# Mutating an antibody Fv against a Chitinophagaceae T9SS type A sorting domain-containing protein

Target sequence: MINEVLVNPDPFTNAFTLEINCNQNLHAIVRLINAEDRIVKLFSWYLLKGANITSIEDISSTVGGKCRLDVINQDGTLLHTIDVTQSN

Starting Fv, numbered sequentially along each chain: VH: DVQLVESGGGLVQPGGSRKLSCAASGFTFSSYNMHWVRQAPEMGLEWVAYINNLGGNTYYGDTVKGRFTISRDNPKNTLFLQMTSLRSEDTAMYYCAREGDRDSEEFVGLRYWGQGTSVTVSS VL: NIMLTQSPSSLAVSAGERVTMSCKSTQSLLFKDLNKHFLAWYQQKPGQSPKLLIYWASTRDSGVPDRFTGSGSGTDFTLTINSVQPEDLAVYYCHQYYDTLTFGGGTKLEIK

A model of the two together, with the target as the first chain:
């Protein structure tokens, strides 16, 4: 379903470009969890087969650290998860 | 304050074309997915189209697929709906709508709506 | 597509009365990983655009009076107005943002 999830830059400060490569069309929910274990971004994305690119901006955090990016199917199934790093 | 202002409506003949605009202000436009929703006279709401924040992903309701094109110009903070092959059943108030904040505390489907622009398809 | 059925289609009550209206979905709107129902309620007063009242089935948007209460789970949802005011004259729509964004047919509330 999900072939690859790419984040640029990593580490990021307050924004990054997210690329998701799919082998089929998907309706996904994308979730970013910060180093304090709080959901700081949550949005839907109608993914098409092939490369899909978005930007995630205005990512607030009082501390940097390891974040988790989850790609979730509309039925609640976790399709992919990656670690990304927020710098101070 | 979030503001969405639609324009470009009016009277158009069947088979004709019309391009709607939505001017956005009060938020970073390029950070948000955008939608068009319509409402025929004395009828309910019908979702029309979706475009993601960078403009690369679009999706359409079955009733307009192949005839309508959603697009955006992020440097100009403007959302568009290009309508072609218009039919009498496309007569409606057309609303521009923004998805809720991507912050989980304020996530909602369609949080902010414009005041609408009216399209009448008639001879 | 996820279909939403609202009932009743219309009702009329006196000011101060309690009003309940229903929204039923053809499939669950529970996003299990977040434990949230992706169901919203909108108020549309005559001549105006829709205004968000309730999201996540039961969370009031900022500035919405506490007489408006959303409840329900899974496929069955309810909007309640505990003491109807004259300014509540509107059509109320439920809306799902779980997948492909659909609206219920609306419930028209009239004040006698």
């Amino acid at each position: 379903m999900i072939n690859e999830v790419l984040v640029n830059p990593d580490p990021f400060t307050n924004a990054f470009t997210l690329e998701i490569n799919c082998n089929q069309n998907l309706h996904a929910i994308v979730r970013l969890i910060n180093a304090e274990d709080r959901i700081v971004k949550l949005f839907s994305w109608y993914l098409l087969k092939g490369a899909n690119i978005t930007s995630i901006e205005d990512i607030s955090s009082t501390v940097g650290g390891k974040c988790r990016l989850d790609v979730i199917n509309q039925d609640g199934t976790l399709l992919h998860t990656i670690d990304v790093t927020q710098s101070n | 304050d979030v503001q969405l202002v639609e324009s470009g409506g009016g009277l158009v003949q069947p088979g004709g074309s019309r391009k709607l605009s939505c001017a956005a202000s009060g938020f970073t436009f390029s950070s948000y997915n955008m939608h068009w929703v319509r409402q025929a006279p004395e009828m309910g709401l019908e979702w029309v189209a979706y475009i993601n924040n960078l403009g690369g992903n679009t999706y359409y309701g079955d009733t307009v697929k192949g005839r309508f094109t959603i697009s955006r110009d992020n440097p100009k903070n403007t959302l568009f709906l290009q309508m072609t092959s218009l039919r009498s059943e496309d007569t409606a108030m057309y609303y521009c709508a923004r998805e809720g904040d991507r912050d989980s505390e304020e996530f909602v489907g369609l949080r902010y709506w414009g005041q609408g622009t009216s399209v009448t398809v008639s001879s | 597509n996820i279909m939403l059925t609202q009932s009743p289609s219309s009702l009329a009550v006196s000011a101060g009365e309690r009003v309940t209206m229903s929204c039923k979905s053809t499939q669950s709107l529970l996003f299990k990983d977040l434990n949230k129902h992706f169901l919203a309620w909108y108020q549309q007063k005559p001549g105006q655009s829709p205004k968000l009242l309730i999201y996540w089935a039961s969370t009031r948007d900022s500035g919405v009076p506490d007489r408006f209460t959303g409840s329900g789970s899974g496929t069955d949802f309810t909007l309640t107005i505990n003491s109807v005011q004259p300014e509540d004259l509107a059509v109320y729509y439920c809306h799902q943002y779980y997948d492909t964004l659909t609206f219920g047919g609306g419930t028209k509330l009239e004040i006698k």

All structures and binding outcomes here are computed predictions, not measurements.

## The heavy-chain loops

Round 1 tries heavy-chain Arg102Asp. The arginine pairs backbones with target Leu42, packs against Phe43 and hydrogen-bonds to the Ser55 backbone. In summary, the prediction is a large setback, so the starting design remains the template. No reliable pose emerges; a short, acidic side chain probably cannot reproduce arginine's reach and hydrogen-bond donation.

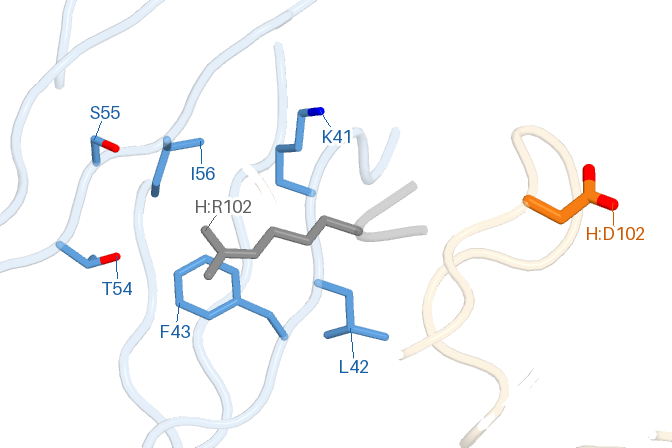
Heavy-chain Arg102Asp overlaid on the earlier pose near target Leu42, Phe43 and Ser55, with the old side chain gray, the new one orange and target residues blue. Each close-up shows one of several predicted models, with close polar atoms joined by dashes; a bond that most other predictions lack is treated as absent in the text.

Round 2 combines heavy-chain Asn52Asp and Asp103Gly. Asn52 only grazes target Trp45, Ile53 and Thr54, as Asp103 does Val40. Predicted binding rises, and both mutations enter the template. Asp52 packs and hydrogen-bonds with target Trp45, taking over from heavy-chain Asn57, which now rests against target Leu48. A carboxylate is a good partner for an indole NH, but Gly103 could contribute too, despite making little contact.

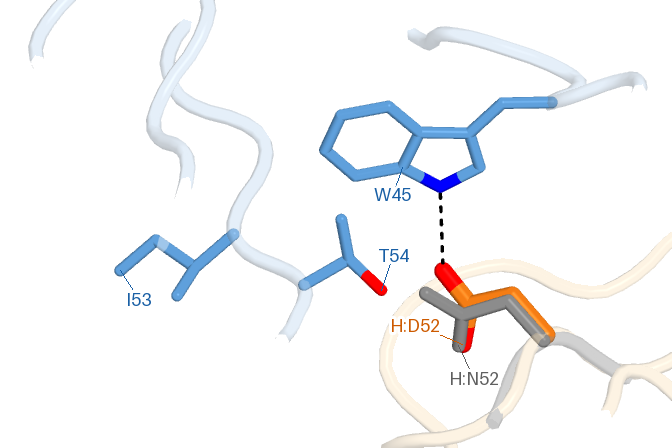
Heavy-chain Asn52Asp beside target Trp45, Ile53 and Thr54.

Round 3 pairs the heavy-chain reversion Asp52Asn with Asn57Leu. Asp52 holds target Trp45, while Asn57 touches Leu48 and hydrogen-bonds to the target's Asn52 and Tyr46 backbone. Bottom line: much poorer predicted binding. The complex has no dependable pose. Leucine's side chain cannot hydrogen-bond, a plausible cause, though the reversion shares the suspicion.

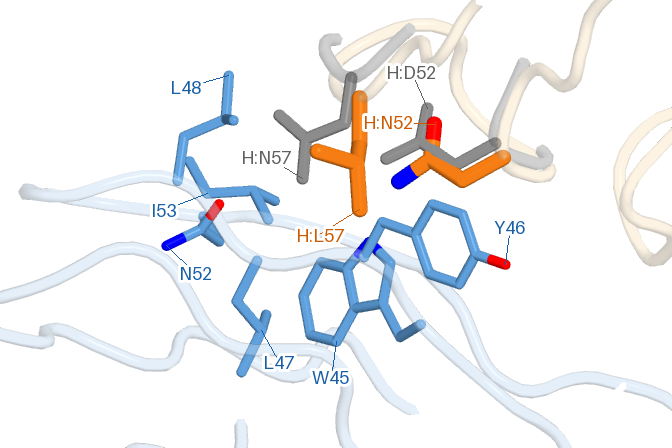
Heavy-chain Asn57Leu and Asp52Asn overlaid on the earlier pose near target Trp45, Tyr46, Leu48 and Asn52.

## Contacts from both chains

Round 4 tests light-chain Phe31His and Asp99His. Phe31 lies against target Ile29, Ile72, Gln74 and Gly76; Asp99 bonds to His27 and touches Gln74. The verdict is an equivalent predicted binder, and the template stands. His31 trades some packing for a hydrogen bond to the target's Asn73 backbone, while His99 keeps only Gln74. Gains and losses may cancel.

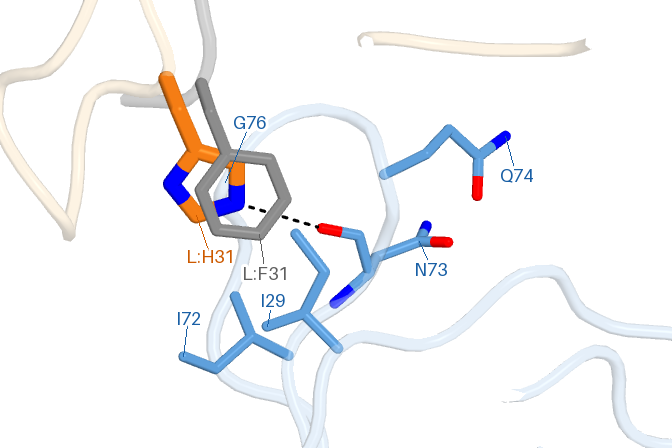
Light-chain Phe31His among target Ile29, Ile72, Asn73, Gln74 and Gly76.

Round 5 makes heavy-chain Asn53His and light-chain Tyr98Phe. Asn53 hydrogen-bonds to target Thr54 and Ser55, and Tyr98 to His27 and the Gln74 backbone. Compared with the template, the variant shows a large predicted loss of affinity. Its pose is too uncertain to interpret. Either the bulkier histidine or the missing tyrosine hydroxyl could disrupt polar contacts.

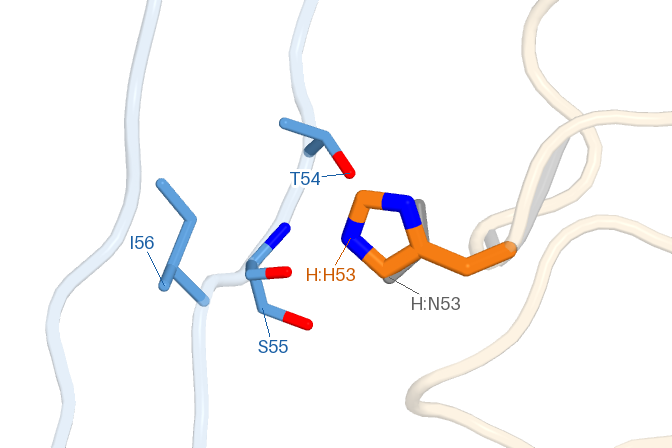
Heavy-chain Asn53His overlaid on the earlier pose beside target Thr54, Ser55 and Ile56.

Round 6 introduces heavy-chain Ser104Leu, where serine sits against target Ile39. This comes out as a predicted improvement and joins the template. Leucine meets the same loop residue, presumably offering it a better nonpolar partner, and nearby heavy-chain Arg102 gains a hydrogen bond to target Thr54.

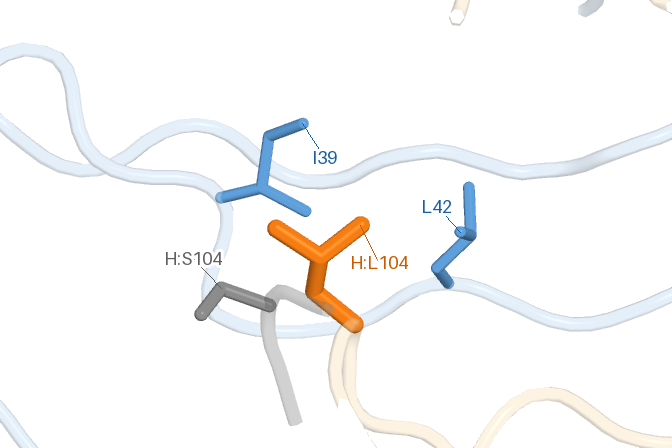
Heavy-chain Ser104Leu next to target Ile39 and Leu42.

Round 7 is light-chain Asp99Pro, replacing the side chain that bonds to target His27 and touches Gln74. Modelled binding rises, so the template takes the proline. Pro99 keeps the Gln74 packing, and its backbone hydrogen-bonds to target His27 and Tyr46. Light-chain Tyr98 also settles against target His27. Proline's restricted backbone may hold CDR-L3 in a shape that fits here.

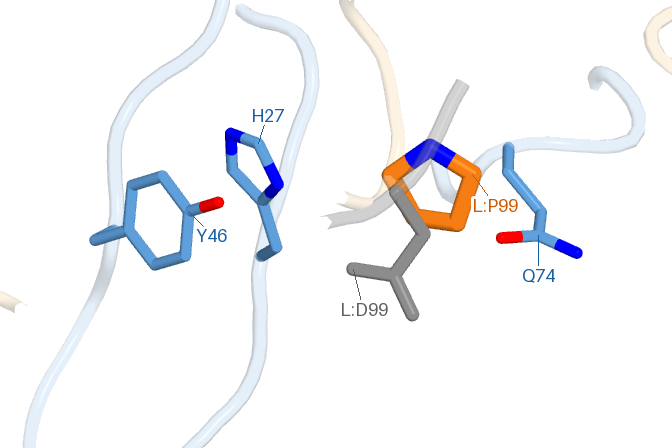
Light-chain Asp99Pro with target His27, Tyr46 and Gln74.

Round 8 tries heavy-chain Asn53Lys at the hydrogen bonds to target Thr54 and Ser55. The bottom line is poorer predicted binding. Lysine hardly reaches either partner, and heavy-chain Arg102 loses its bonds to target Leu42, Thr54 and Ser55. Together with the histidine variant, this suggests that a compact amide fits this strand better than a larger polar group.

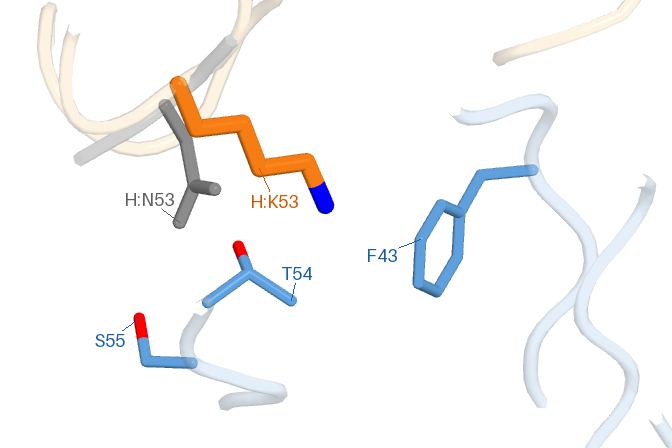
Heavy-chain Asn53Lys near target Phe43, Thr54 and Ser55.

Round 9 combines heavy-chain Leu54Ile and Arg102Ile. Leu54 covers target Ile53 and Thr54, while Arg102 links Leu42 and Phe43 with Thr54 and Ser55. The verdict is an impaired binder, as modelled. Ile54 retains only target Thr54, and Ile102 touches Lys41 in place of arginine's partners. Losing that bridge between strands probably hurts, though both mutations shed contacts.

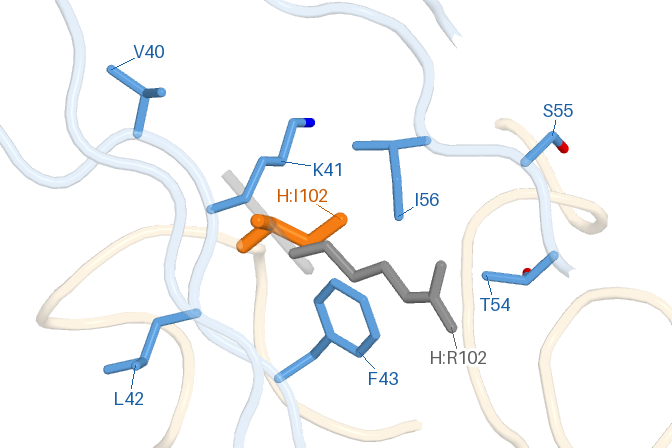
Heavy-chain Arg102Ile near target Lys41, Leu42, Phe43, Thr54 and Ser55.

Round 10 pairs heavy-chain Gly103Phe with light-chain Leu101Ala. Gly103 merely skims target Val40 to Leu42, and Leu101 packs against Tyr46. Relative to the template, predicted affinity falls. The phenyl ring finds no firm contact, alanine lets go of target Tyr46, and heavy-chain Arg102 loses its bonds to target Thr54 and Ser55. A disturbed CDR-H3, lost packing or both could be responsible.

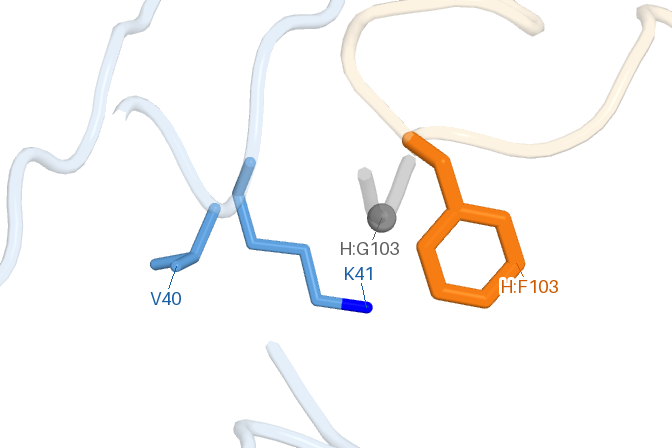
Heavy-chain Gly103Phe beside target Val40 and Lys41.

Round 11 tests light-chain Pro99Gln, where proline contacts target His27, Tyr46 and Gln74. In short, this is a predicted setback. Glutamine only brushes His27 and Gln74, and light-chain Tyr98 loses contact with target His27 and Ala28. That fits the idea that proline positions its neighbour.

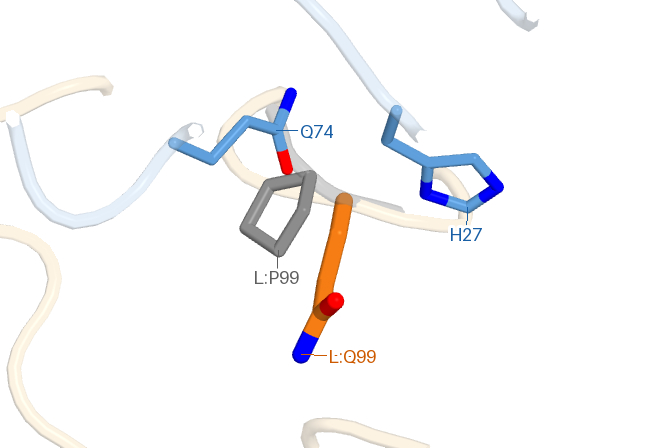
Light-chain Pro99Gln near target His27 and Gln74.

Round 12 makes heavy-chain Tyr50Trp. The tyrosine packs against target Tyr46 and hydrogen-bonds to its backbone. Computed binding stays level, and the template keeps tyrosine. Tryptophan spreads across target Trp45 and Tyr46 but lacks the hydrogen bond, apparently an even exchange.

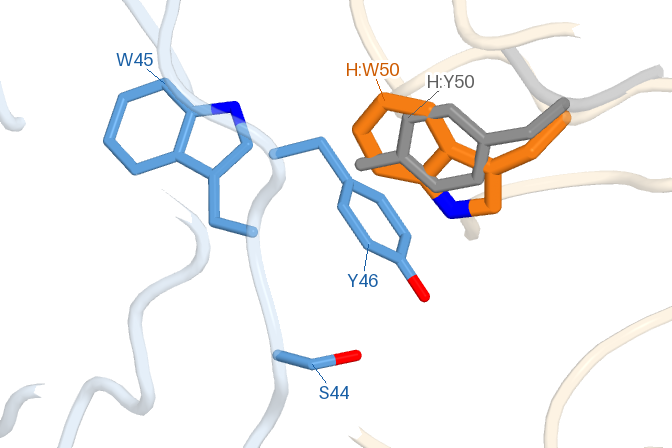
Heavy-chain Tyr50Trp with target Ser44, Trp45 and Tyr46.

## CDR-H1 and CDR-H3

Round 13 brings heavy-chain Thr28His and Leu104Phe. Thr28 is barely in reach of target Glu57, and Leu104 by now only grazes Ile39. The upshot is improved predicted binding, and both mutations pass into the template. His28 hydrogen-bonds to Glu57, while Phe104 covers Ile39 and Leu42. A donor for a carboxylate and a broad ring for a nonpolar patch both make sense, but their effects cannot be separated.

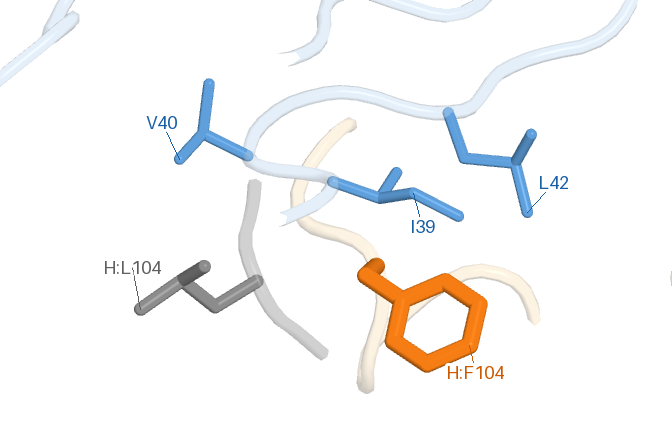
Heavy-chain Leu104Phe beside target Ile39, Val40 and Leu42.

## Along the target's strands and neighbouring loops

Round 14 tries heavy-chain Asn57Gly and Arg102Tyr. Asn57 contacts target Tyr46, Leu48 and Asn52; Arg102 still spans Leu42, Phe43, Thr54 and Ser55. The predicted verdict is a severely impaired binder. Tyr102 preserves the Leu42 pairing and Phe43 packing but misses Thr54 and Ser55, and Gly57 scarcely touches Leu48. Hydrogen bonds vanish at both positions, so either may explain the drop.

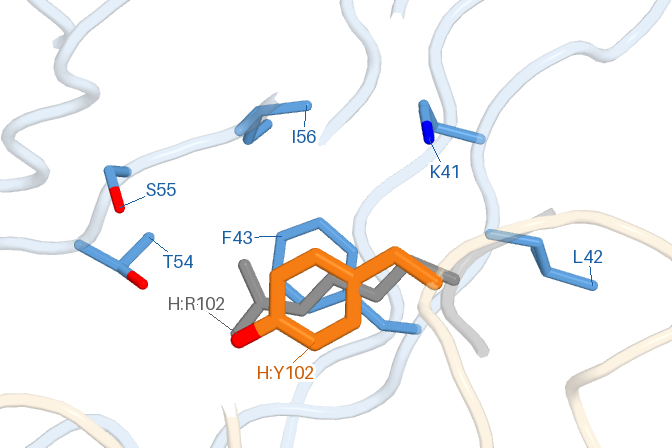
Heavy-chain Arg102Tyr near target Leu42, Phe43, Thr54 and Ser55.

Round 15 is light-chain Asp33Gly. The aspartate forms a salt bridge with target Arg31 and touches Ile72. Against the template, the variant shows a steep loss of predicted affinity. Glycine makes almost no contact, and heavy-chain Tyr50, Asn57 and Arg102 also lose interactions. The charge pair may therefore help seat the whole Fv.

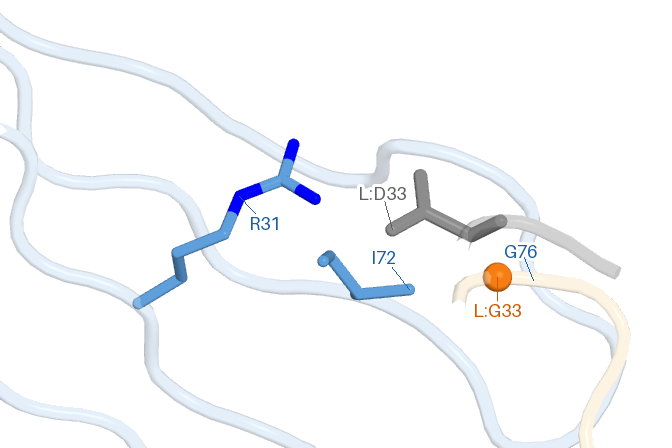
Light-chain Asp33Gly near target Arg31, Ile72 and Gly76.

Round 16 tests heavy-chain Leu54Asp, where leucine lies over target Ile53 and Thr54. Summing up, the prediction is a major setback. Aspartate barely meets Ile53, and heavy-chain Asn53 loses its bond to target Ser55. A carboxylate is likely a poor match for this largely nonpolar spot.

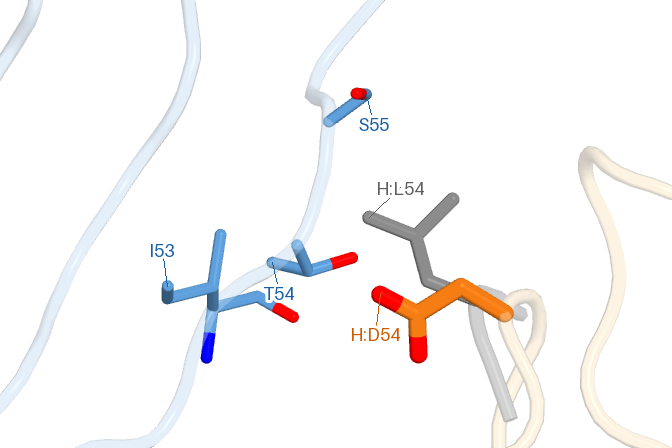
Heavy-chain Leu54Asp beside target Ile53, Thr54 and Ser55.

Round 17 makes light-chain Pro99Thr. Proline packs against target Gln74, with its backbone bonded to His27. Predicted binding drops sharply. Threonine hydrogen-bonds to both residues, yet heavy-chain Phe107 comes away from target Ile29 and Ser44, and light-chain Phe31 from target Gln74. The local bonds do not explain the result; as with glutamine, loop shape may matter more.

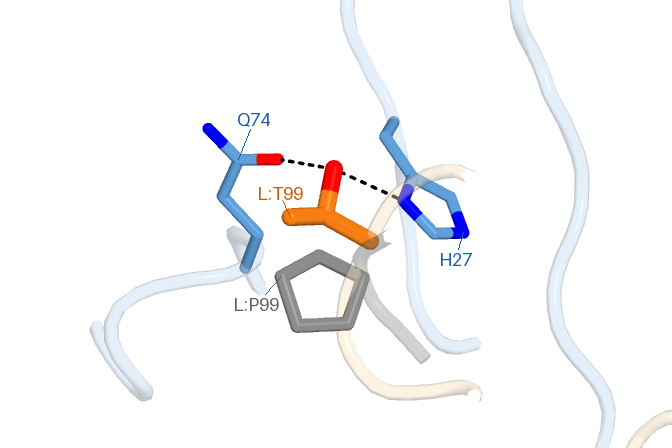
Light-chain Pro99Thr with target His27 and Gln74.

## What this target wants from a binder

The best design is the template from round 13, predicted to bind far better than the start and with a confidently modelled interface. It carries heavy-chain Thr28His, Asn52Asp, Asp103Gly and Ser104Phe, plus light-chain Asp99Pro.

Final sequence: VH: DVQLVESGGGLVQPGGSRKLSCAASGFHFSSYNMHWVRQAPEMGLEWVAYIDNLGGNTYYGDTVKGRFTISRDNPKNTLFLQMTSLRSEDTAMYYCAREGDRGFEEFVGLRYWGQGTSVTVSS VL: NIMLTQSPSSLAVSAGERVTMSCKSTQSLLFKDLNKHFLAWYQQKPGQSPKLLIYWASTRDSGVPDRFTGSGSGTDFTLTINSVQPEDLAVYYCHQYYPTLTFGGGTKLEIK

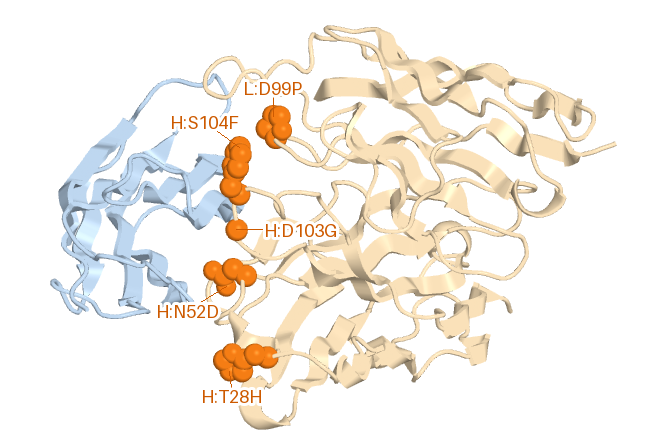
The final complex, with the target pale blue, the binder pale orange and side chains that differ from the start as orange spheres.

The predictions favor specific polar partners along the target's strands: heavy-chain Arg102 bridging target Leu42 and Phe43 to Thr54 and Ser55, a compact heavy-chain Asn53 beside it, and acidic light-chain Asp33 opposite target Arg31. With less certainty, since they were changed only in pairs, they favor heavy-chain Asp52 at target Trp45, Asn57 at the target's Tyr46 and Asn52, and His28 at target Glu57.

They also favor nonpolar cover from heavy-chain Leu54 over target Ile53, and from leucine or phenylalanine at heavy-chain 104 by target Ile39. Either tyrosine or tryptophan serves at heavy-chain 50, against target Tyr46. Heavy-chain Phe107 and light-chain Phe31 and Tyr98 surround target Ile29, with light-chain Pro99 apparently shaping the loop beside His27.

The modelled outcomes argue against acids at heavy-chain 54 or 102, lysine at heavy-chain 53, removing the salt bridge, and trading light-chain Pro99 for glutamine or threonine, even when the trade adds a hydrogen bond.